The target is a dynein light chain from Oomycota: MRGKVSSKTVVYAEDMTEPMLDKVTTLAKDAFQLQITAGKTFSSIADFIRRNMEKEYGRGWNCVVGNSFGAFVTHEIKTYVYFSVTFGVSILLWKT

The starting binder is a nanobody, numbered sequentially along its chain: QVQLQESGGGLVQAGGSLRLSCAASGSTSGIKSMGWYRQAPGKEREFVATIFSSGSTDYADSVKGRFTISRDNAKNTVYLQMNSLKPEDTAVYYCAVLRSSSYSSDELERYWGQGTQVTVSS

Co-folded model of the target and the binder:
């Protein structure tokens, strides 16, 4: 009857407006509920976040979800965030 | 303590459509998502679709393009429009609601309906 979610938002790096950060955080929390309740993979979670950013902010969004990774990306001004909403999982999201 | 009432199941020919409804009552503040799962005889319950309070949706691959989930926030009611039904869609469909605990916003509680039978004949 019950499911447990523990989520705490930690932003490691960002170049993004506050409203956009709020949207991204909400999308990420929603996405990880799907992992818990529906067994969605990290790639499906990344796709969920990417698709919903496209709906509101236009094309060109990219998303990586994983436990540990290195990355260096070129991004448009104010369209970059590296963050986590659940222990042990990091999210990189940017627009090209 | 959320009570869920499903309706709209039944028998339909392949290619047909059905619309399922699920009304939530009781402690409905704090609902984070409403959705549908299904269970065919001898199989495990599987995810079908969900809609979040944010308006975002997601679907199982097997139903994408054929099923549409929607919600009436004022009525705390979720709908599943099922088009182009196949015999493989035959199952008991369960409404599910995920809400924040009134005790802690970091804890989520999931509630299930009683289920409604959908049978798709070939």
């Amino acid at each position: 009857m019950r499911g447990k979610v523990s989520s705490k938002t930690v932003v490691y790096a960002e170049d993004m407006t506050e409203p956009m950060l709020d949207k991204v955080t909400t999308l990420a929390k929603d996405a990880f509920q799907l992992q818990i309740t529906a067994g969605k993979t990290f790639s499906s979670i990344a796709d969920f976040i990417r698709r919903n950013m496209e709906k509101e902010y236009g094309r060109g969004w990219n998303c990586v979800v994983g436990n540990s990774f290195g990355a260096f990306v070129t991004h448009e001004i104010k369209t970059y965030v590296y963050f986590s909403v659940t222990f042990g999982v990091s999210i990189l999201l940017w627009k090209t | 303590q959320v009570q869920l009432q499903e309706s709209g199941g039944g028998l339909v020919q392949a290619g047909g459509s059905l619309r399922l409804s699920c009304a939530a009552s009781g402690s409905t503040s704090g609902i984070k998502s409403m959705g549908w799962y299904r269970q065919a005889p001898g199989k495990e319950r599987e995810f079908v679709a969900t809609i979040f309070s944010s308006g975002s949706t997601d679907y199982a691959d097997s139903v994408k393009g054929r099923f549409t989930i929607s919600r009436d926030n004022a009525k705390n009611t979720v709908y599943l429009q099922m088009n182009s039904l196949k015999p493989e869609d035959t199952a008991v469909y369960y409404c599910a609601v995920l809400r924040s605990s009134s005790y802690s916003s970091d804890e989520l509680e999931r509630y299930w309906g009683q289920g409604t039978q959908v049978t798709v004949s070939s």

Every structure and binding outcome described here comes from computation, not experiment.

## Variant 1: D106Q

D106, in the binder's CDR3, only grazes target V5 and S7. With D106Q, predicted association is disfavored relative to the starting design, which remains the current lead. The variant cannot be placed reliably on the target, and such light original contacts do not explain why.

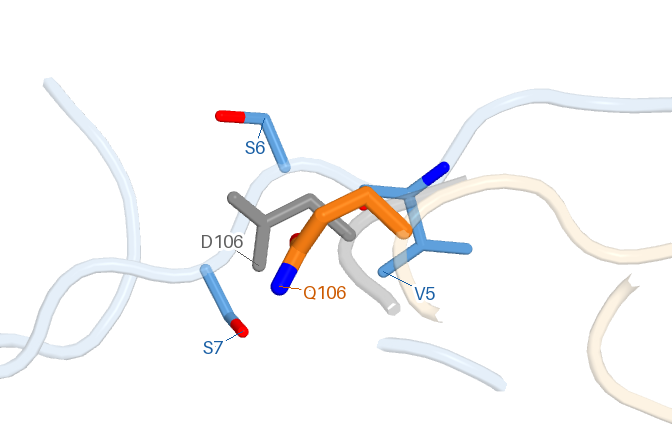
D106Q beside target V5, S6 and S7, with the old side chain gray, the new one orange and target residues blue. These views use one predicted model apiece and draw its polar contacts as dashes; the text goes by what most predictions agree on, which may be fewer bonds.

## Variant 2: L108W

L108, also in CDR3, rests against target V5 and Q33. With L108W, predicted binding improves, and this variant becomes the current lead.

The tryptophan lies across target M1, R2, G3, K4, I36 and T37 and forms a backbone-to-backbone hydrogen bond with G3. Binder D106 also gains a hydrogen bond to target S7. The broad indole ring probably helps by spanning the target's N-terminal strand and the surface around I36.

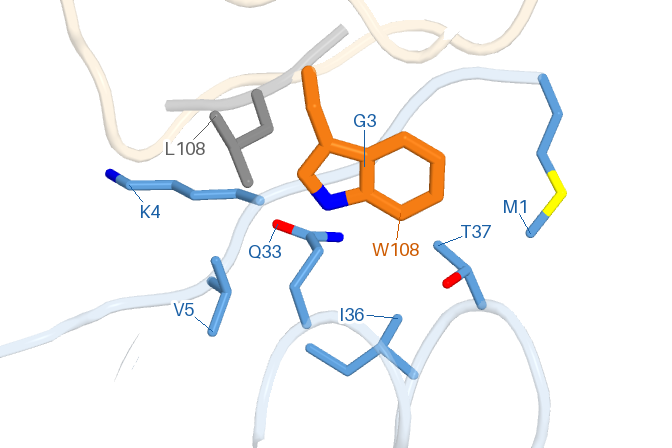
L108W with target M1, G3, K4, V5, Q33, I36 and T37.

## Variant 3: S54D/S56R/E107Y

In CDR2, S54 hydrogen-bonds to target D30 and S56 touches F48, while E107 in CDR3 contacts target K4. Together, these mutations are predicted to make the binder stick much less tightly, so the lead stays.

No dependable pose emerges. An aspartate facing target D30 could be repelled, but that effect cannot be separated from the other changes.

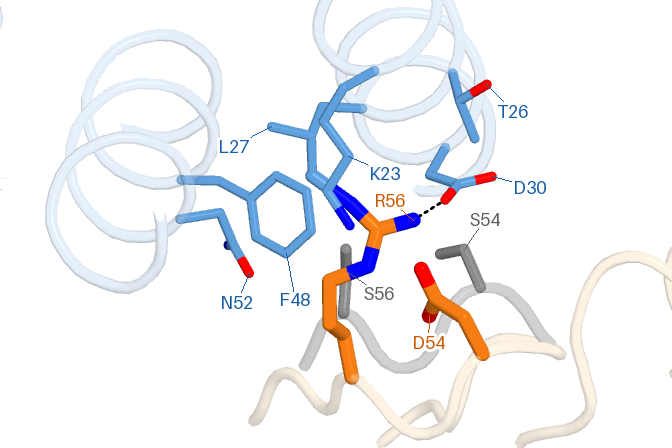
S54D and S56R near target T26, L27, D30, F48 and N52.

## Variant 4: L98H/W108H/R110Y

All three positions are in CDR3. L98 touches target Q33 and T37, W108 covers the N-terminal strand, and R110 hydrogen-bonds to the backbones of target M1 and T37. The variant performs far worse than the current lead in the prediction and is dropped.

Its placement is uncertain. Two polar histidines may be poor substitutes for nonpolar packing, though no single mutation can be blamed.

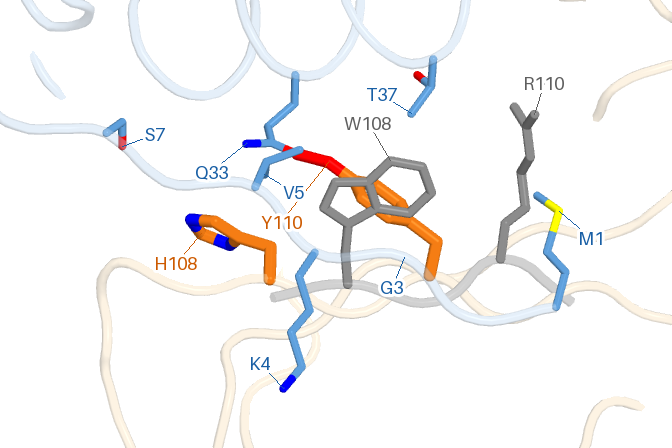
W108H and R110Y with target M1, G3, K4, Q33 and T37.

## Variant 5: F52E/E107I/W108Y

F52 in CDR2 nestles among target D30, Q33, L34 and F48, while binder E107 and W108 line the target's N-terminal strand. For this combination, modelled association is strongly disfavored relative to the current lead, which is retained.

The complex has no trustworthy geometry. One plausible contributor is the glutamate, which replaces an aromatic ring with a negative charge in a partly hydrophobic site beside target D30.

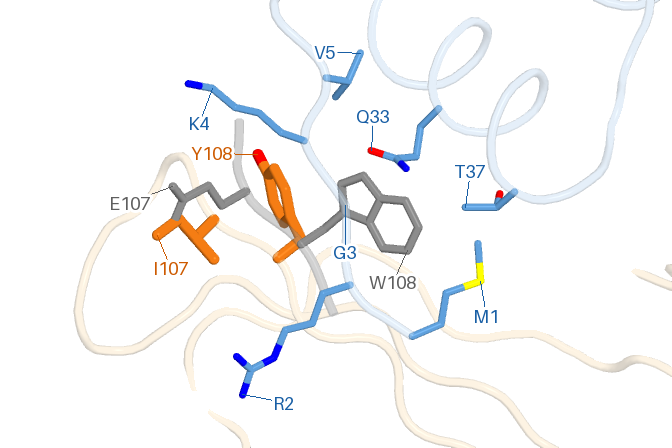
W108Y and E107I, laid onto the earlier design's pose, near target M1, R2, G3, K4 and V5.

## Variant 6: S33N/S56N/Y103T

S33 in CDR1 and Y103 in CDR3 make no lasting contact with the target, and S56 touches target F48. Predicted binding improves greatly, and all three mutations are carried forward.

Binder N33 hydrogen-bonds to target Q33 and binder N56 to target D30, while T103 still makes no steady contact. Framework Y37 also gains contacts with target T37 and A38. The asparagines plausibly reach polar partners that the shorter serines miss, but the gain belongs to the trio as a whole.

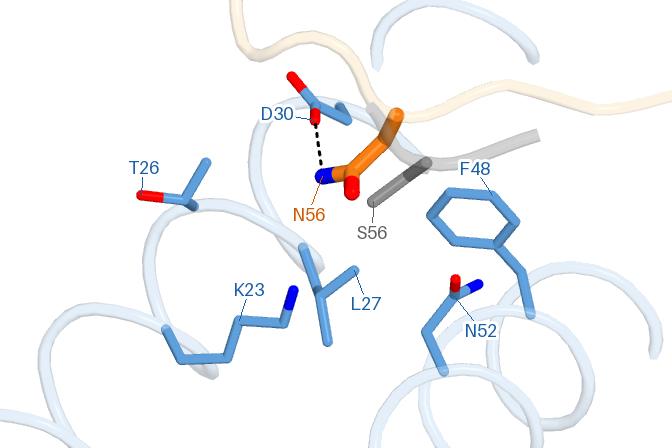
S56N near target T26, L27, D30, F48 and N52.

## Variant 7: D58Y

D58 in CDR2 touches target L34 and F48 and forms salt bridges with K40 and R51. With D58Y, the binder is expected to stick about as tightly as before, and the lead is unchanged.

The tyrosine gives up both salt bridges but lies against target L34, K40 and F48, and several contacts around target T37 rearrange. Added packing may offset the lost charge pairing.

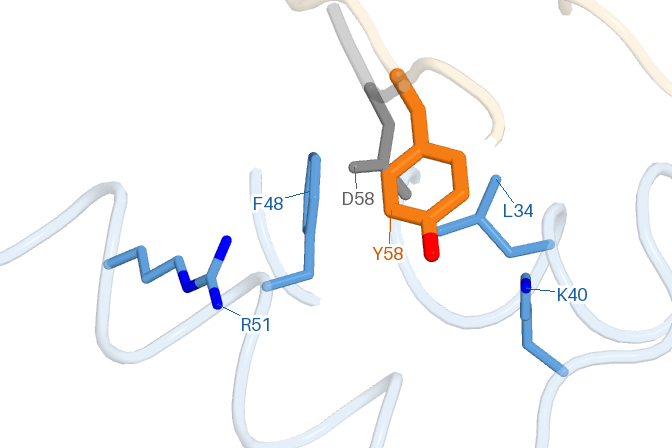
D58Y among target L34, K40, F48 and R51.

## Variant 8: N33D

Binder N33 hydrogen-bonds to target Q33. The N33D variant is predicted to perform far worse than the current lead and is set aside.

The aspartate merely brushes target Q33 and T37, and binder D106 loses its contacts with target S6 and S7. Although similar in size to asparagine, aspartate cannot donate a side-chain hydrogen bond and is costly to desolvate. Either difference could account for the loss.

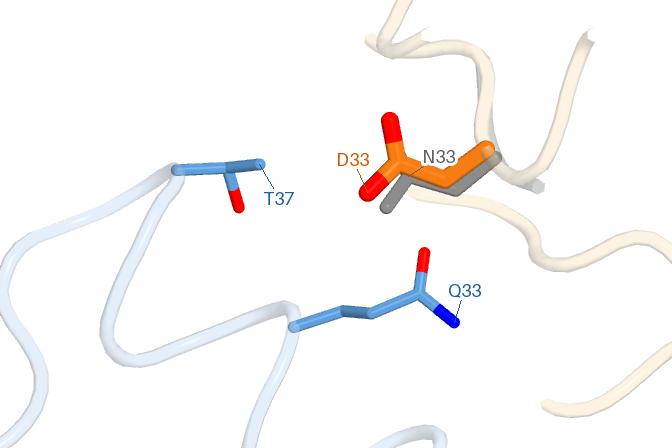
N33D beside target Q33 and T37.

## Variant 9: N56M/W108I/R110Y

Binder N56 hydrogen-bonds to target D30, W108 covers M1 through K4 and I36, and R110 engages M1 and T37. For the binder carrying these mutations, computed association is heavily disfavored, so the current lead stands.

M56 touches target L27 and F48, and both CDR2 hydrogen bonds to D30 vanish. CDR3 slides along the target's strand: Y110 takes over the backbone bond to G3, I108 pairs with V5, and D106 with S7. The shifted register and lost polar contacts may both contribute.

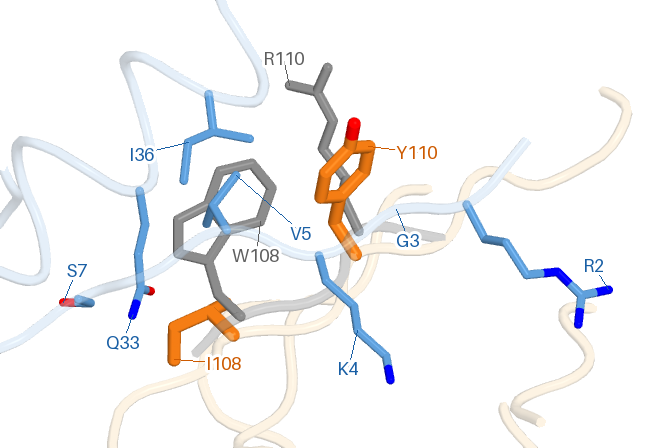
W108I and R110Y, with the old binder laid onto the new pose, near target R2, G3, K4, V5 and I36.

## Variant 10: N33H/F52T/D106Y

Binder N33 bonds to target Q33, and F52 sits against D30, Q33, L34 and F48. D106 now runs along target K4 to S6, hydrogen-bonding to V5 and S7. Predicted binding deteriorates sharply, and none of these mutations is kept.

No reliable binding mode is found. Altering three contact points at once probably removes too much support, but their individual costs are unknown.

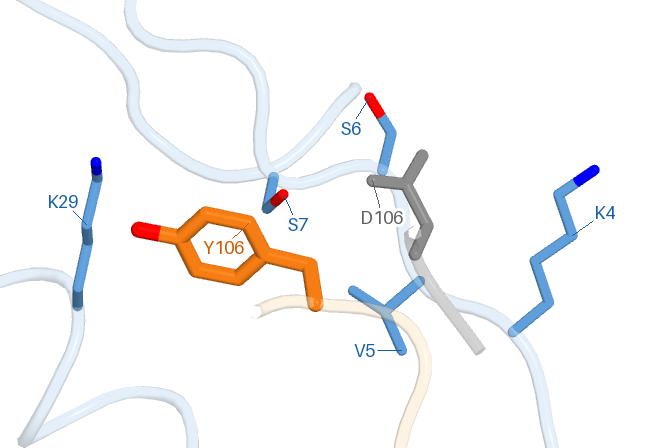
D106Y, laid onto the earlier design's pose, near target K4, V5, S6, S7 and K29.

## Variant 11: D58L

Binder D58 pairs with target K40 and R51 while touching L34 and F48. D58L is predicted to make the binder stick far less tightly, leaving the current lead in place.

Leucine keeps the L34 and F48 contacts but loses the salt bridges. Tyrosine loses them too, yet it reaches K40 and brings new contacts elsewhere. This suggests that the charge can be given up only if something compensates.

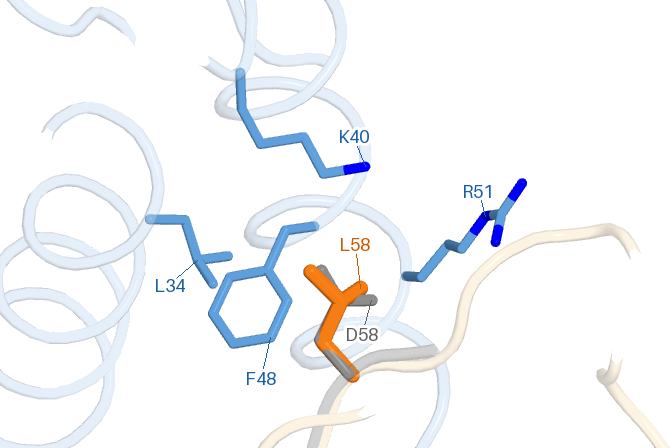
D58L among target L34, K40, F48 and R51.

## Variant 12: W108L

Binder W108 spans target M1 through K4 and I36. The variant restoring leucine performs worse than the current lead in the model, so tryptophan stays.

Leucine preserves the backbone bond to target G3, but its packing shrinks to V5, and binder D106 loses contacts with target V5, S6 and S7. The larger ring thus seems both to cover more surface and to steady the neighboring loop.

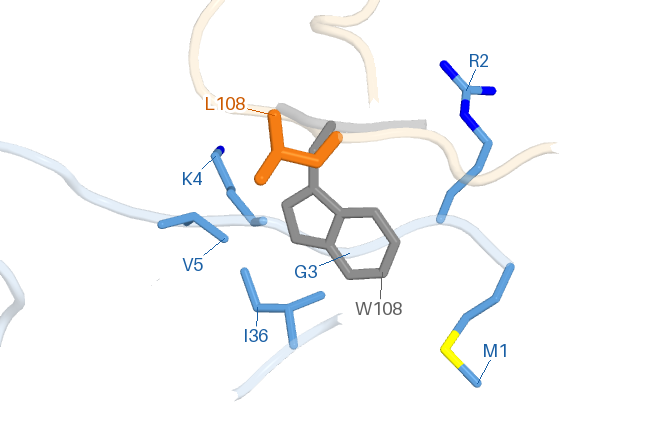
W108L with target M1, R2, G3, K4, V5 and I36.

## Variant 13: N33W

The amide of binder N33 bonds to target Q33. With N33W, predicted association is strongly disfavored relative to the current lead, and the mutation is discarded.

Tryptophan touches target L34 and T37, but the Q33 bond disappears, and binder Y37 loses its hydrogen bonds and packing with T37. The bulky ring probably crowds a site better suited to a small, neutral polar group.

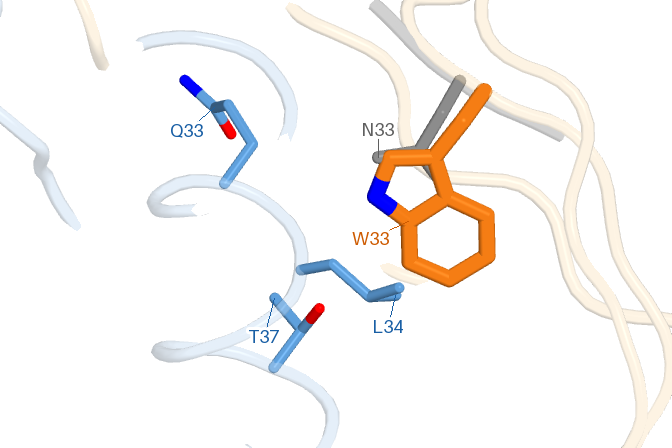
N33W beside target Q33, L34 and T37.

## Variant 14: R110L

Binder R110 pairs its backbone with target M1, touches T37 and hydrogen-bonds to the T37 backbone. With R110L, computed binding improves, giving a new current lead.

Leucine retains the M1 backbone bond and rests against both M1 and T37, although binder residues 110 and Y37 each lose a bond to the T37 backbone. Nonpolar contact with methionine may outweigh those losses, and removing a positive charge near target R2 and K4 could also help.

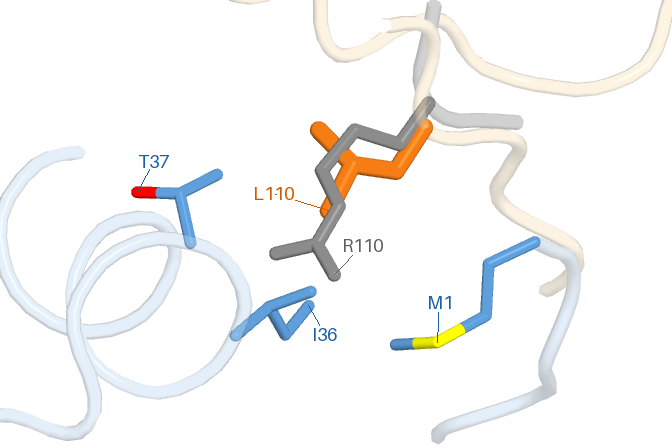
R110L with target M1, I36 and T37.

## Variant 15: W108L

With L110 in place, binder W108 still covers target M1 through K4 and I36. W108L is expected to make this binder stick less tightly, and the lead holds.

Leucine again keeps the G3 backbone bond and touches V5, while binder D106 loses its hydrogen bonds to target S7. The new neighbor apparently does not replace what the indole provides.

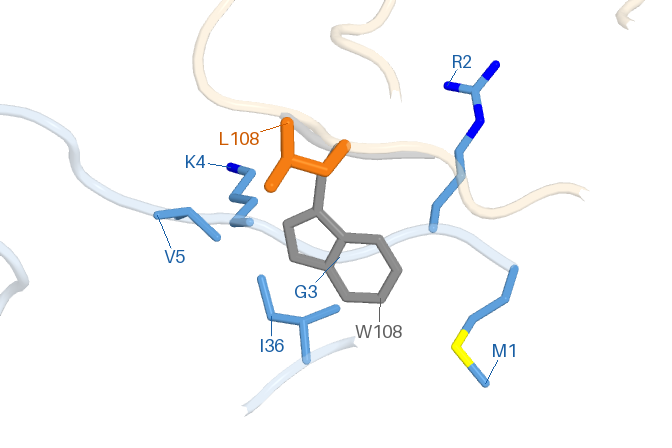
W108L near target M1, R2, G3, K4, V5 and I36.

## Variant 16: N33D

Binder N33 still bonds to target Q33 in the L110 background. The N33D variant performs far worse than the current lead in the prediction and is not adopted.

Aspartate scarcely reaches target Q33 and T37. Binder Y37 regains its bond to the T37 backbone, but that seems too little to make up for losing the neutral amide.

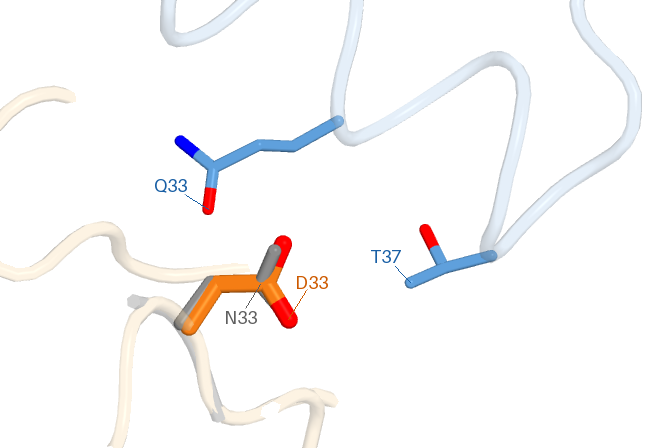
N33D near target Q33 and T37.

## What the predictions favor

The best design is variant 14, which carries S33N/S56N/Y103T/L108W/R110L and is predicted to bind far better than the start, with a confidently modelled interface.

Its sequence is: QVQLQESGGGLVQAGGSLRLSCAASGSTSGIKNMGWYRQAPGKEREFVATIFSSGNTDYADSVKGRFTISRDNAKNTVYLQMNSLKPEDTAVYYCAVLRSSSTSSDEWELYWGQGTQVTVSS

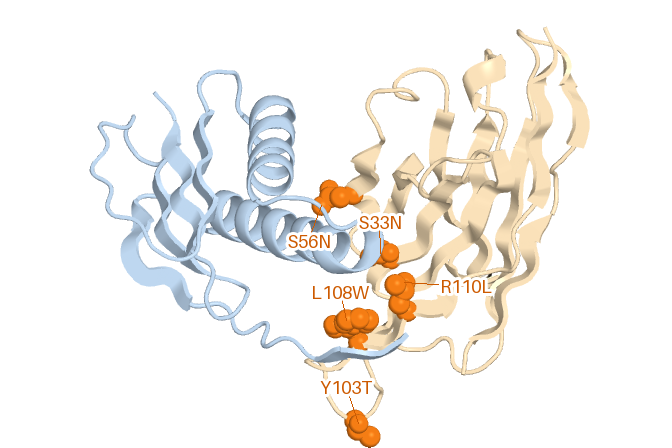
The final complex, with the target pale blue, the binder pale orange and side chains that differ from the start as orange spheres.

Along the target's N-terminal segment, the predictions favor a CDR3 that forms backbone bonds with M1, G3 and V5. Binder position 108 prefers tryptophan's broad ring to leucine, and 110 prefers leucine to arginine. Binder D106 bonds to target S7, and E109 forms a salt bridge with target R2.

Around the target's helices, binder F47, F52 and L98 supply hydrophobic packing, and Y37 engages target T37 and A38. Small, neutral polar side chains suit the exposed partners: binder N33 for target Q33, and binder S54 and N56 for target D30. Position 58 favors aspartate facing target K40 and R51, with tyrosine a comparable alternative.

The predictions argue against aspartate or tryptophan at binder position 33, leucine at 58 or 108, and glutamine at 106. Replacing binder F52 or putting charges at 54 and 56 also looks risky, though those mutations are tested only in combination.